Client: Which surface of the target does this binder cover?

Consultant: A mostly helical face of a carrier domain-containing protein from Bacteroidales, with exposed hydrophobic side chains bordered by acidic ones. All the structures and effects here come from computation, not experiment.

Client: The target sequence is: METKVLDILKDVFELDVVDESCSQENCAAWDSMGQLNLVAELEDIFDVSLEPEEIGSMKSYEDIVRILKSKGVE

The starting design, a 72-residue minibinder, is: SDRREARAAMLRAAREAHESGRDVTAEIRAGGRRFDVTFEPPRPDMSDFETLIRFGRNLRASLAEILERLAQ

My first step is L52K. The binder's Leu52, in helix 2, rests against the target's Gln35, Leu36 and Ile55. What happens to binding?

Consultant: Predicted binding decreases, and the variant has no reliable placement on the target. Lysine probably pays a price for bringing a charge between two hydrophobic side chains. Leucine stays.

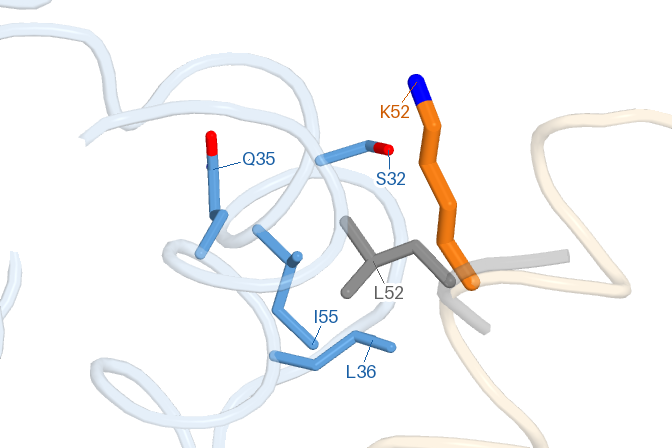
L52K beside the target's Ser32, Gln35, Leu36 and Ile55, with the old side chain gray, the new one orange and target residues blue. Here and below, any dashes link polar atoms that lie close in one sampled model; the description keeps to bonds found in a majority of the models.

Client: Asp48, in binder helix 2, touches the target's Ser32. Can the D48L variant out-bind the starting design?

Consultant: No, it is predicted to fall short. Its binding position is uncertain, but leucine may be a poorer neighbor than aspartate for a small, polar serine.

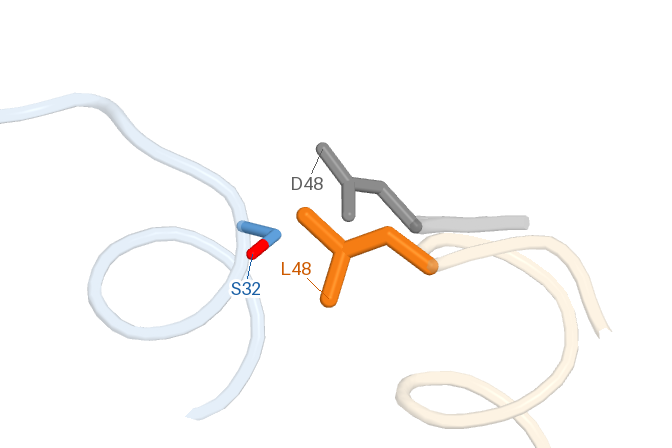
D48L near the target's Ser32, with the variant laid onto the earlier design's pose.

Client: The binder's Asp45 sits in a loop, with no lasting target contact. Does D45G raise, lower or preserve binding?

Consultant: It raises predicted binding greatly, making this the best design so far. Gly45 makes no lasting contact either, but the binder's Arg15 gains a salt bridge to the target's Asp31, and its Leu52 now meets the target's Ser32. The effect looks indirect: glycine may let the loop seat the helices better, and losing a negative charge may help near an acidic target.

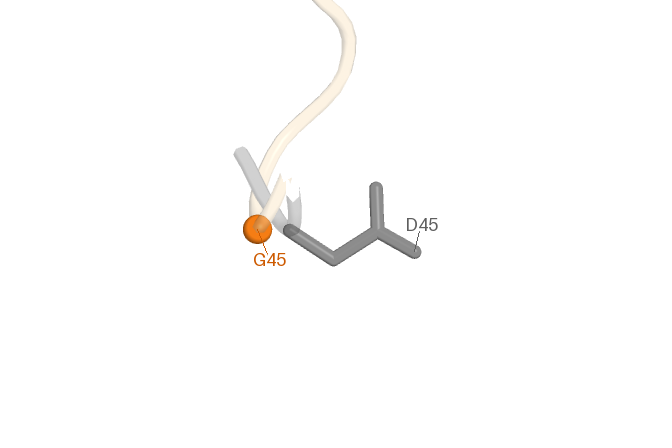
D45G, with no target residue close enough to be drawn.

Client: With D45G carried forward, does I53R leave binding better or worse? Ile53, in binder helix 2, lies against the target's Pro52 and Ile55.

Consultant: Much worse, by the prediction, and no trustworthy complex emerges. That nonpolar patch likely suits a compact hydrocarbon better than a long, charged arginine.

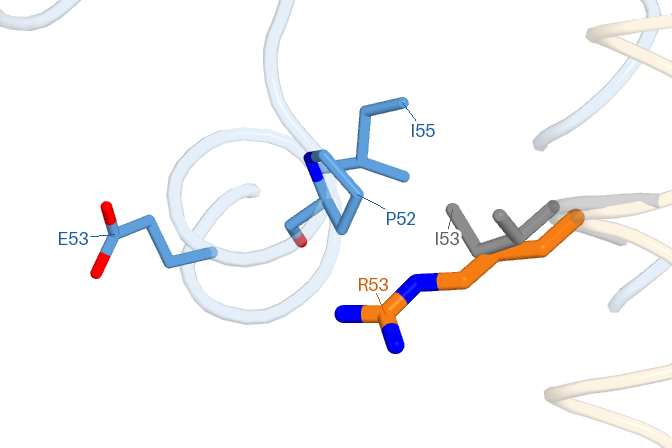
I53R near the target's Pro52, Glu53 and Ile55, with the variant superimposed on the earlier pose.

Client: Phe55, in binder helix 2, contacts the target's Met33 and Leu36. Is F55L affinity-enhancing, affinity-reducing or neutral?

Consultant: Strongly affinity-reducing in the model. Leucine reaches both residues, but the bridge from binder Arg15 to target Asp31 disappears. The broad ring presumably fills this space more fully and steadies the neighboring interface.

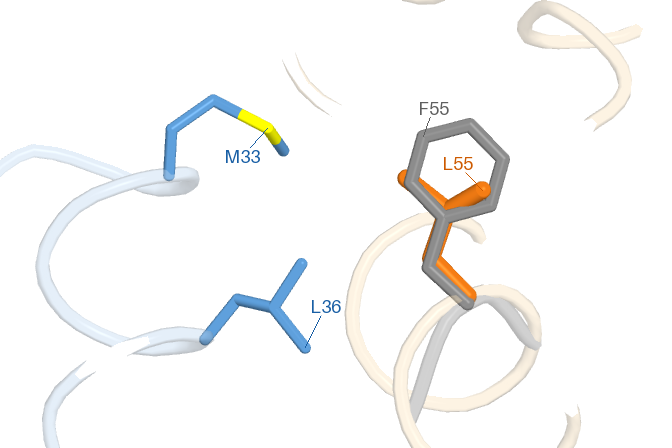
F55L with the target's Met33 and Leu36.

Client: Does binding get worse or better with F49W? Phe49, in binder helix 2, covers the target's Pro52, Ile55 and Gly56.

Consultant: Far worse, the prediction suggests. The variant cannot be placed with confidence. Tryptophan's larger ring system may not fit where phenylalanine lies close to the target's backbone.

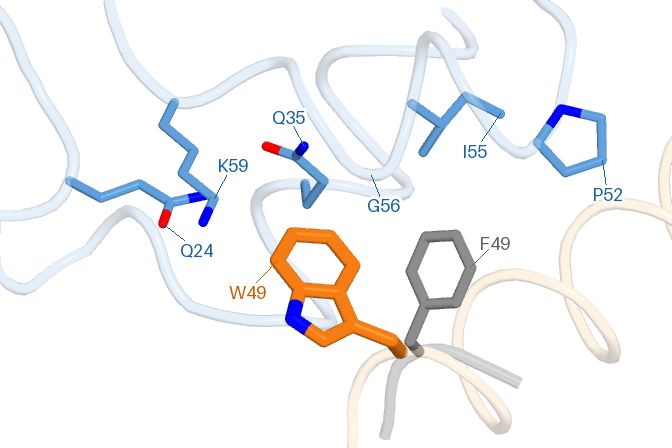
F49W among target residues including Pro52, Ile55 and Gly56.

Client: I'm planning R3V. Arg3, in binder helix 1, leans on the target's Asp44 and forms a salt bridge with it. What happens to binding?

Consultant: It is expected to decrease. Valine only grazes Asp44, and binder Arg15 loses its bridge to target Asp31. A short, neutral side chain apparently cannot replace arginine's reach and charge.

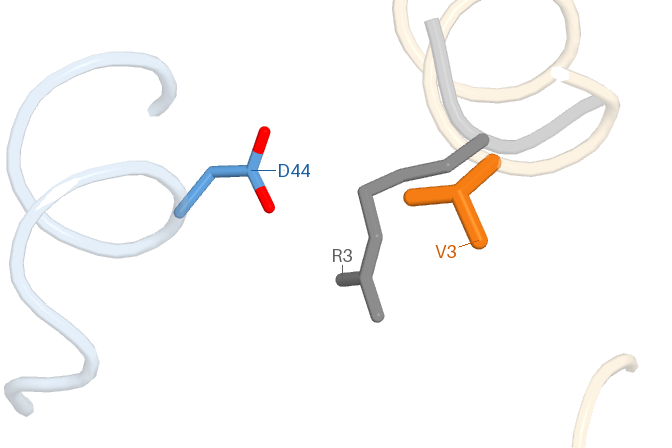
R3V beside the target's Asp44.

Client: Arg60, in binder helix 2, forms a salt bridge with the target's Glu43. Can R60K out-bind the best design so far?

Consultant: No, its computed binding falls far short. Lysine hydrogen-bonds to the target's Ser49 instead. Binder Arg4 gains a bridge to target Asp44, but the binder's Arg7, Arg15 and Phe49 lose their links to the target's Glu41, Asp31 and Pro52, respectively. Charge alone seems insufficient; arginine's longer, forked end may hold the binder in register.

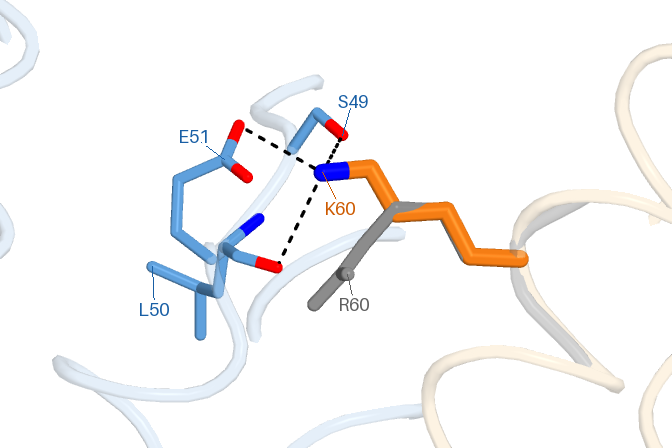
R60K with the target's Ser49, Leu50 and Glu51, the old binder laid onto the new pose.

Client: Thr51, in binder helix 2, just brushes the target's Met33. Does T51L raise, lower or preserve binding?

Consultant: It lowers modelled binding. Leucine finds no stable target contact, so the extra hydrophobic surface seems to buy nothing. The contacts say little more about the drop.

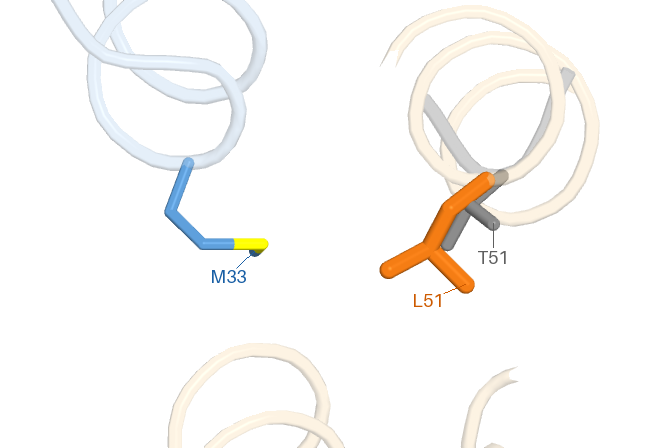
T51L near the target's Met33.

Client: Arg57, in the same binder helix, has only a glancing contact with the target's Pro52. Is binding better or worse after R57K?

Consultant: Neither; predicted binding looks about equal. Lysine has no persistent contact, and there is probably little to lose here. The design keeps arginine.

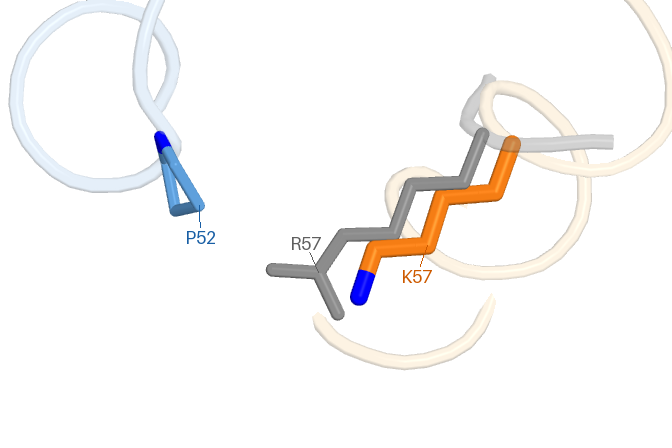
R57K near the target's Pro52.

Client: His18, in binder helix 1, sits against the target's Met33. How would you classify H18E?

Consultant: As sharply reducing predicted affinity. Glutamate hardly reaches Met33. A ring is likely a better partner for methionine than a carboxylate, which prefers to stay in water.

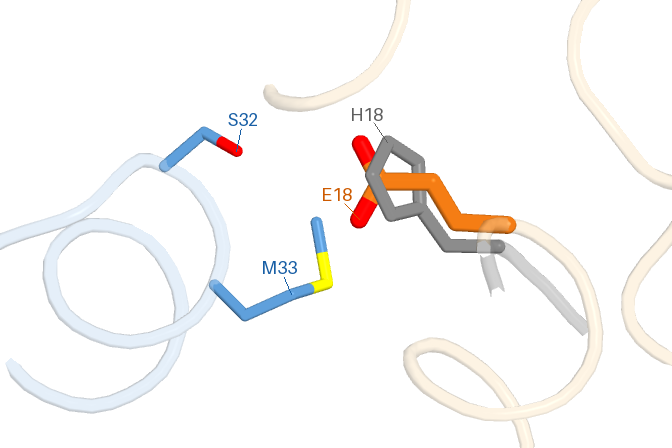
H18E with the target's Ser32 and Met33.

Client: Ala14, also in binder helix 1, skims the target's Met33 and Leu36. Does binding get worse or better with A14L?

Consultant: It is expected to get much worse. Leucine still only skims them, while binder Leu52 loses touch with target Ser32. The added bulk may disturb how the binder's helices sit together.

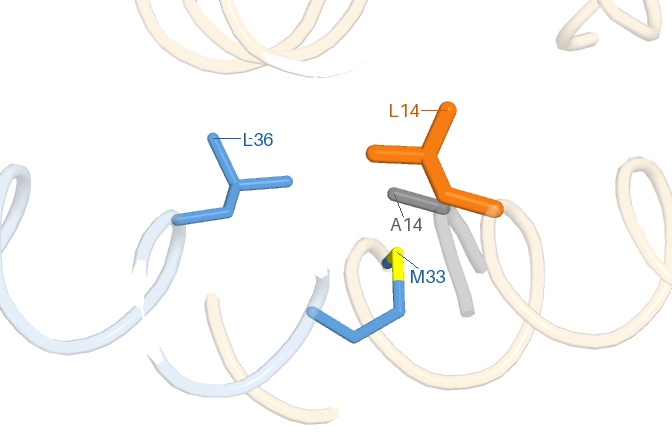
A14L with the target's Met33 and Leu36.

Client: The next step is R3E, returning to the binder arginine that pairs with the target's Asp44. What happens to binding?

Consultant: Computed binding decreases steeply. Glutamate puts a negative charge close to Asp44, and the bridge from binder Arg15 to target Asp31 is lost. Turning attraction into repulsion plausibly explains why this costs more than valine.

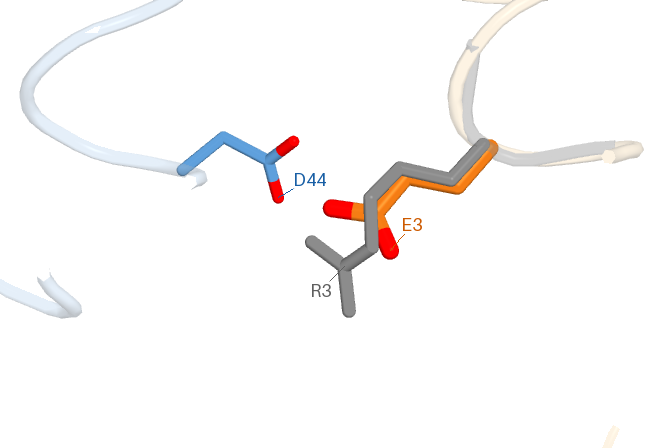
R3E beside the target's Asp44.

Client: Arg7, in binder helix 1, lies on the target's Ala40 and Asp44, with salt bridges to Glu41 and Asp44. Can R7M out-bind the best design so far?

Consultant: Yes, it is predicted to, and R7M joins D45G. Methionine keeps the packing against Ala40 and Asp44 without the bridges. Binder Arg4 picks up a bridge to target Asp44 and binder Leu11 reaches target Ala40, although binder Leu52 leaves target Ser32. Methionine probably suits the nonpolar alanine, while nearby arginines satisfy the acids.

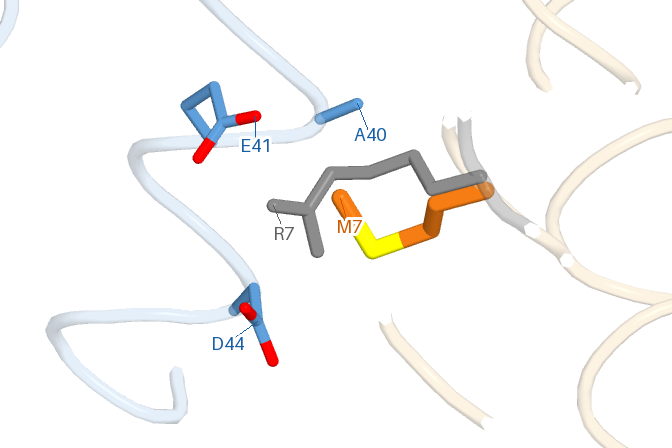
R7M with the target's Ala40, Glu41 and Asp44.

Client: On D45G+R7M, does R15K raise, lower or preserve binding? Arg15, in binder helix 1, bridges to the target's Asp31 and rests on its Met33.

Consultant: It lowers predicted binding substantially, leaving no dependable bound arrangement. Lysine keeps the charge but may lack the reach and flat end needed to serve both partners.

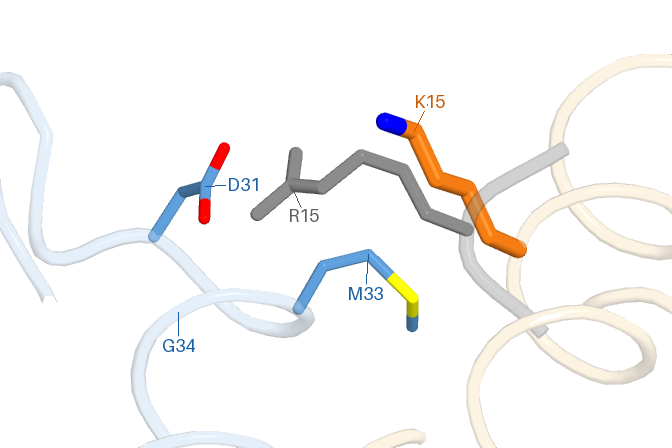
R15K with the target's Asp31, Met33 and Gly34.

Client: Does F49Q leave binding better or worse? It replaces the binder's ring over the target's Pro52, Ile55 and Gly56.

Consultant: Far worse in the model. Glutamine retains only a faint contact with Gly56, and the binder's Arg15 and Ile53 lose the target's Asp31 and Ile55, respectively. Taken with tryptophan, this suggests the site needs both nonpolar character and a particular size.

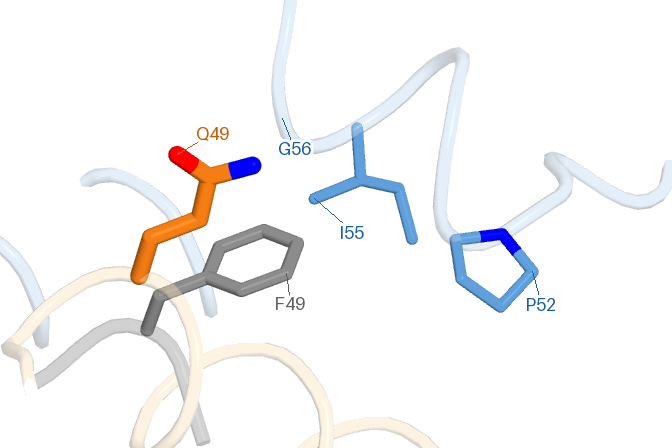
F49Q with the target's Pro52, Ile55 and Gly56.

Client: Classify R3H for me. It changes the binder's Arg3, still salt-bridged to the target's Asp44.

Consultant: Heavily affinity-reducing, as computed, and the docking is uncertain. Histidine is shorter and mostly uncharged, so it probably cannot keep the bridge. Why it fares worse than valine is unclear, though the two mutations sit in different backgrounds.

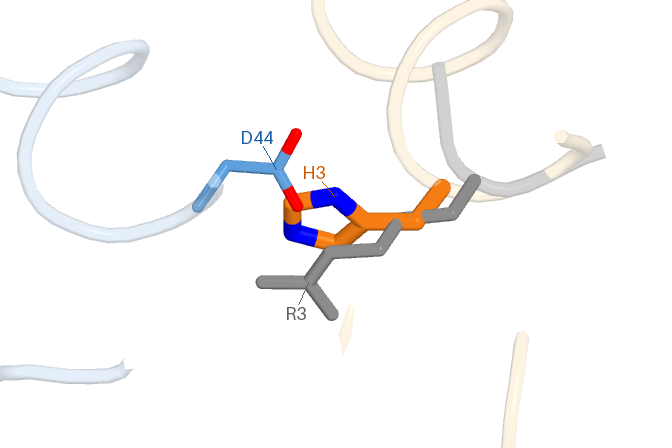
R3H near the target's Asp44, with the variant overlaid on the earlier pose.

Client: The binder's own Gly56, in helix 2, scarcely meets the target's Leu36. Does binding get worse or better with G56H?

Consultant: Better, according to the prediction, so the mutation is kept. Histidine nestles against the target's Val39, Glu43 and Ile55 and hydrogen-bonds to Glu43. It appears to fill space that glycine leaves empty, offering a ring to the hydrophobic residues and a polar nitrogen to the acid.

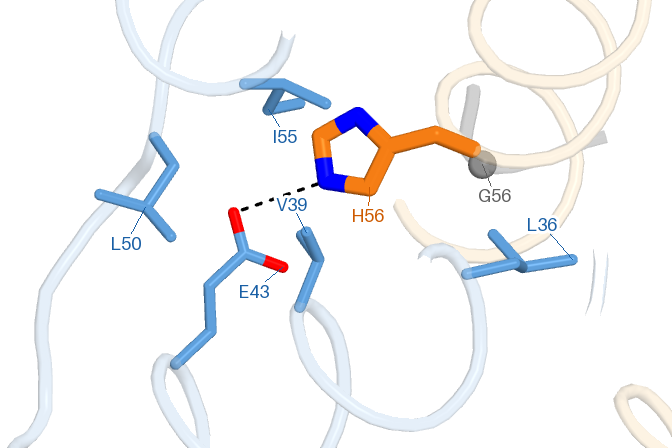
G56H with the target's Leu36, Val39, Glu43, Leu50 and Ile55.

Client: Which design ranks highest overall?

Consultant: D45G+R7M+G56H, with a confidently modelled interface and far better predicted binding than the start. Its sequence is: SDRREAMAAMLRAAREAHESGRDVTAEIRAGGRRFDVTFEPPRPGMSDFETLIRFHRNLRASLAEILERLAQ

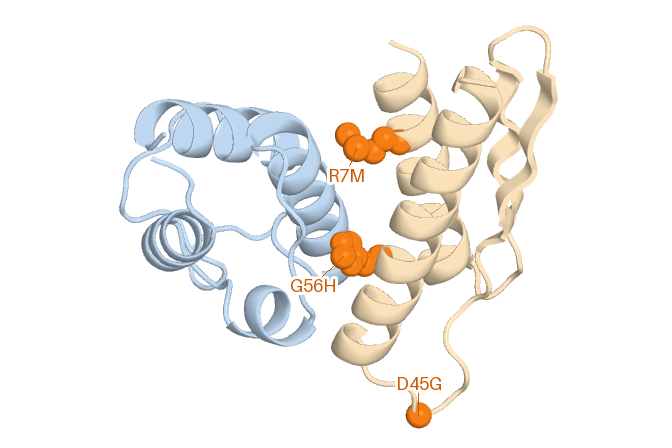
The whole final complex, with the target pale blue, the binder pale orange and the side chains that differ from the start as orange spheres.

Client: So what does this target want from a binder?

Consultant: The predictions favor a closely fitted hydrophobic center. On the binder, that means phenylalanine at 49 and 55, leucine at 52 and isoleucine at 53, together covering the target's Met33, Leu36, Pro52 and Ile55. The binder's His18 adds a ring against target Met33, its Met7 covers target Ala40, and its His56 combines packing with a hydrogen bond. Binder Leu11 also lies in this center, though no mutation tests it.

Around the rim, they favor arginines at binder positions 3, 15 and 60, facing the target's Asp44, Asp31 and Glu43. They also prefer the binder's polar Asp48 and Thr51 to leucine, a small residue at 14, and glycine at loop position 45.

They argue against putting charged or polar side chains in place of the central hydrophobic ones, resizing either phenylalanine, placing acids at binder positions 3 or 18, and substituting lysine for the salt-bridging arginines at 15 and 60.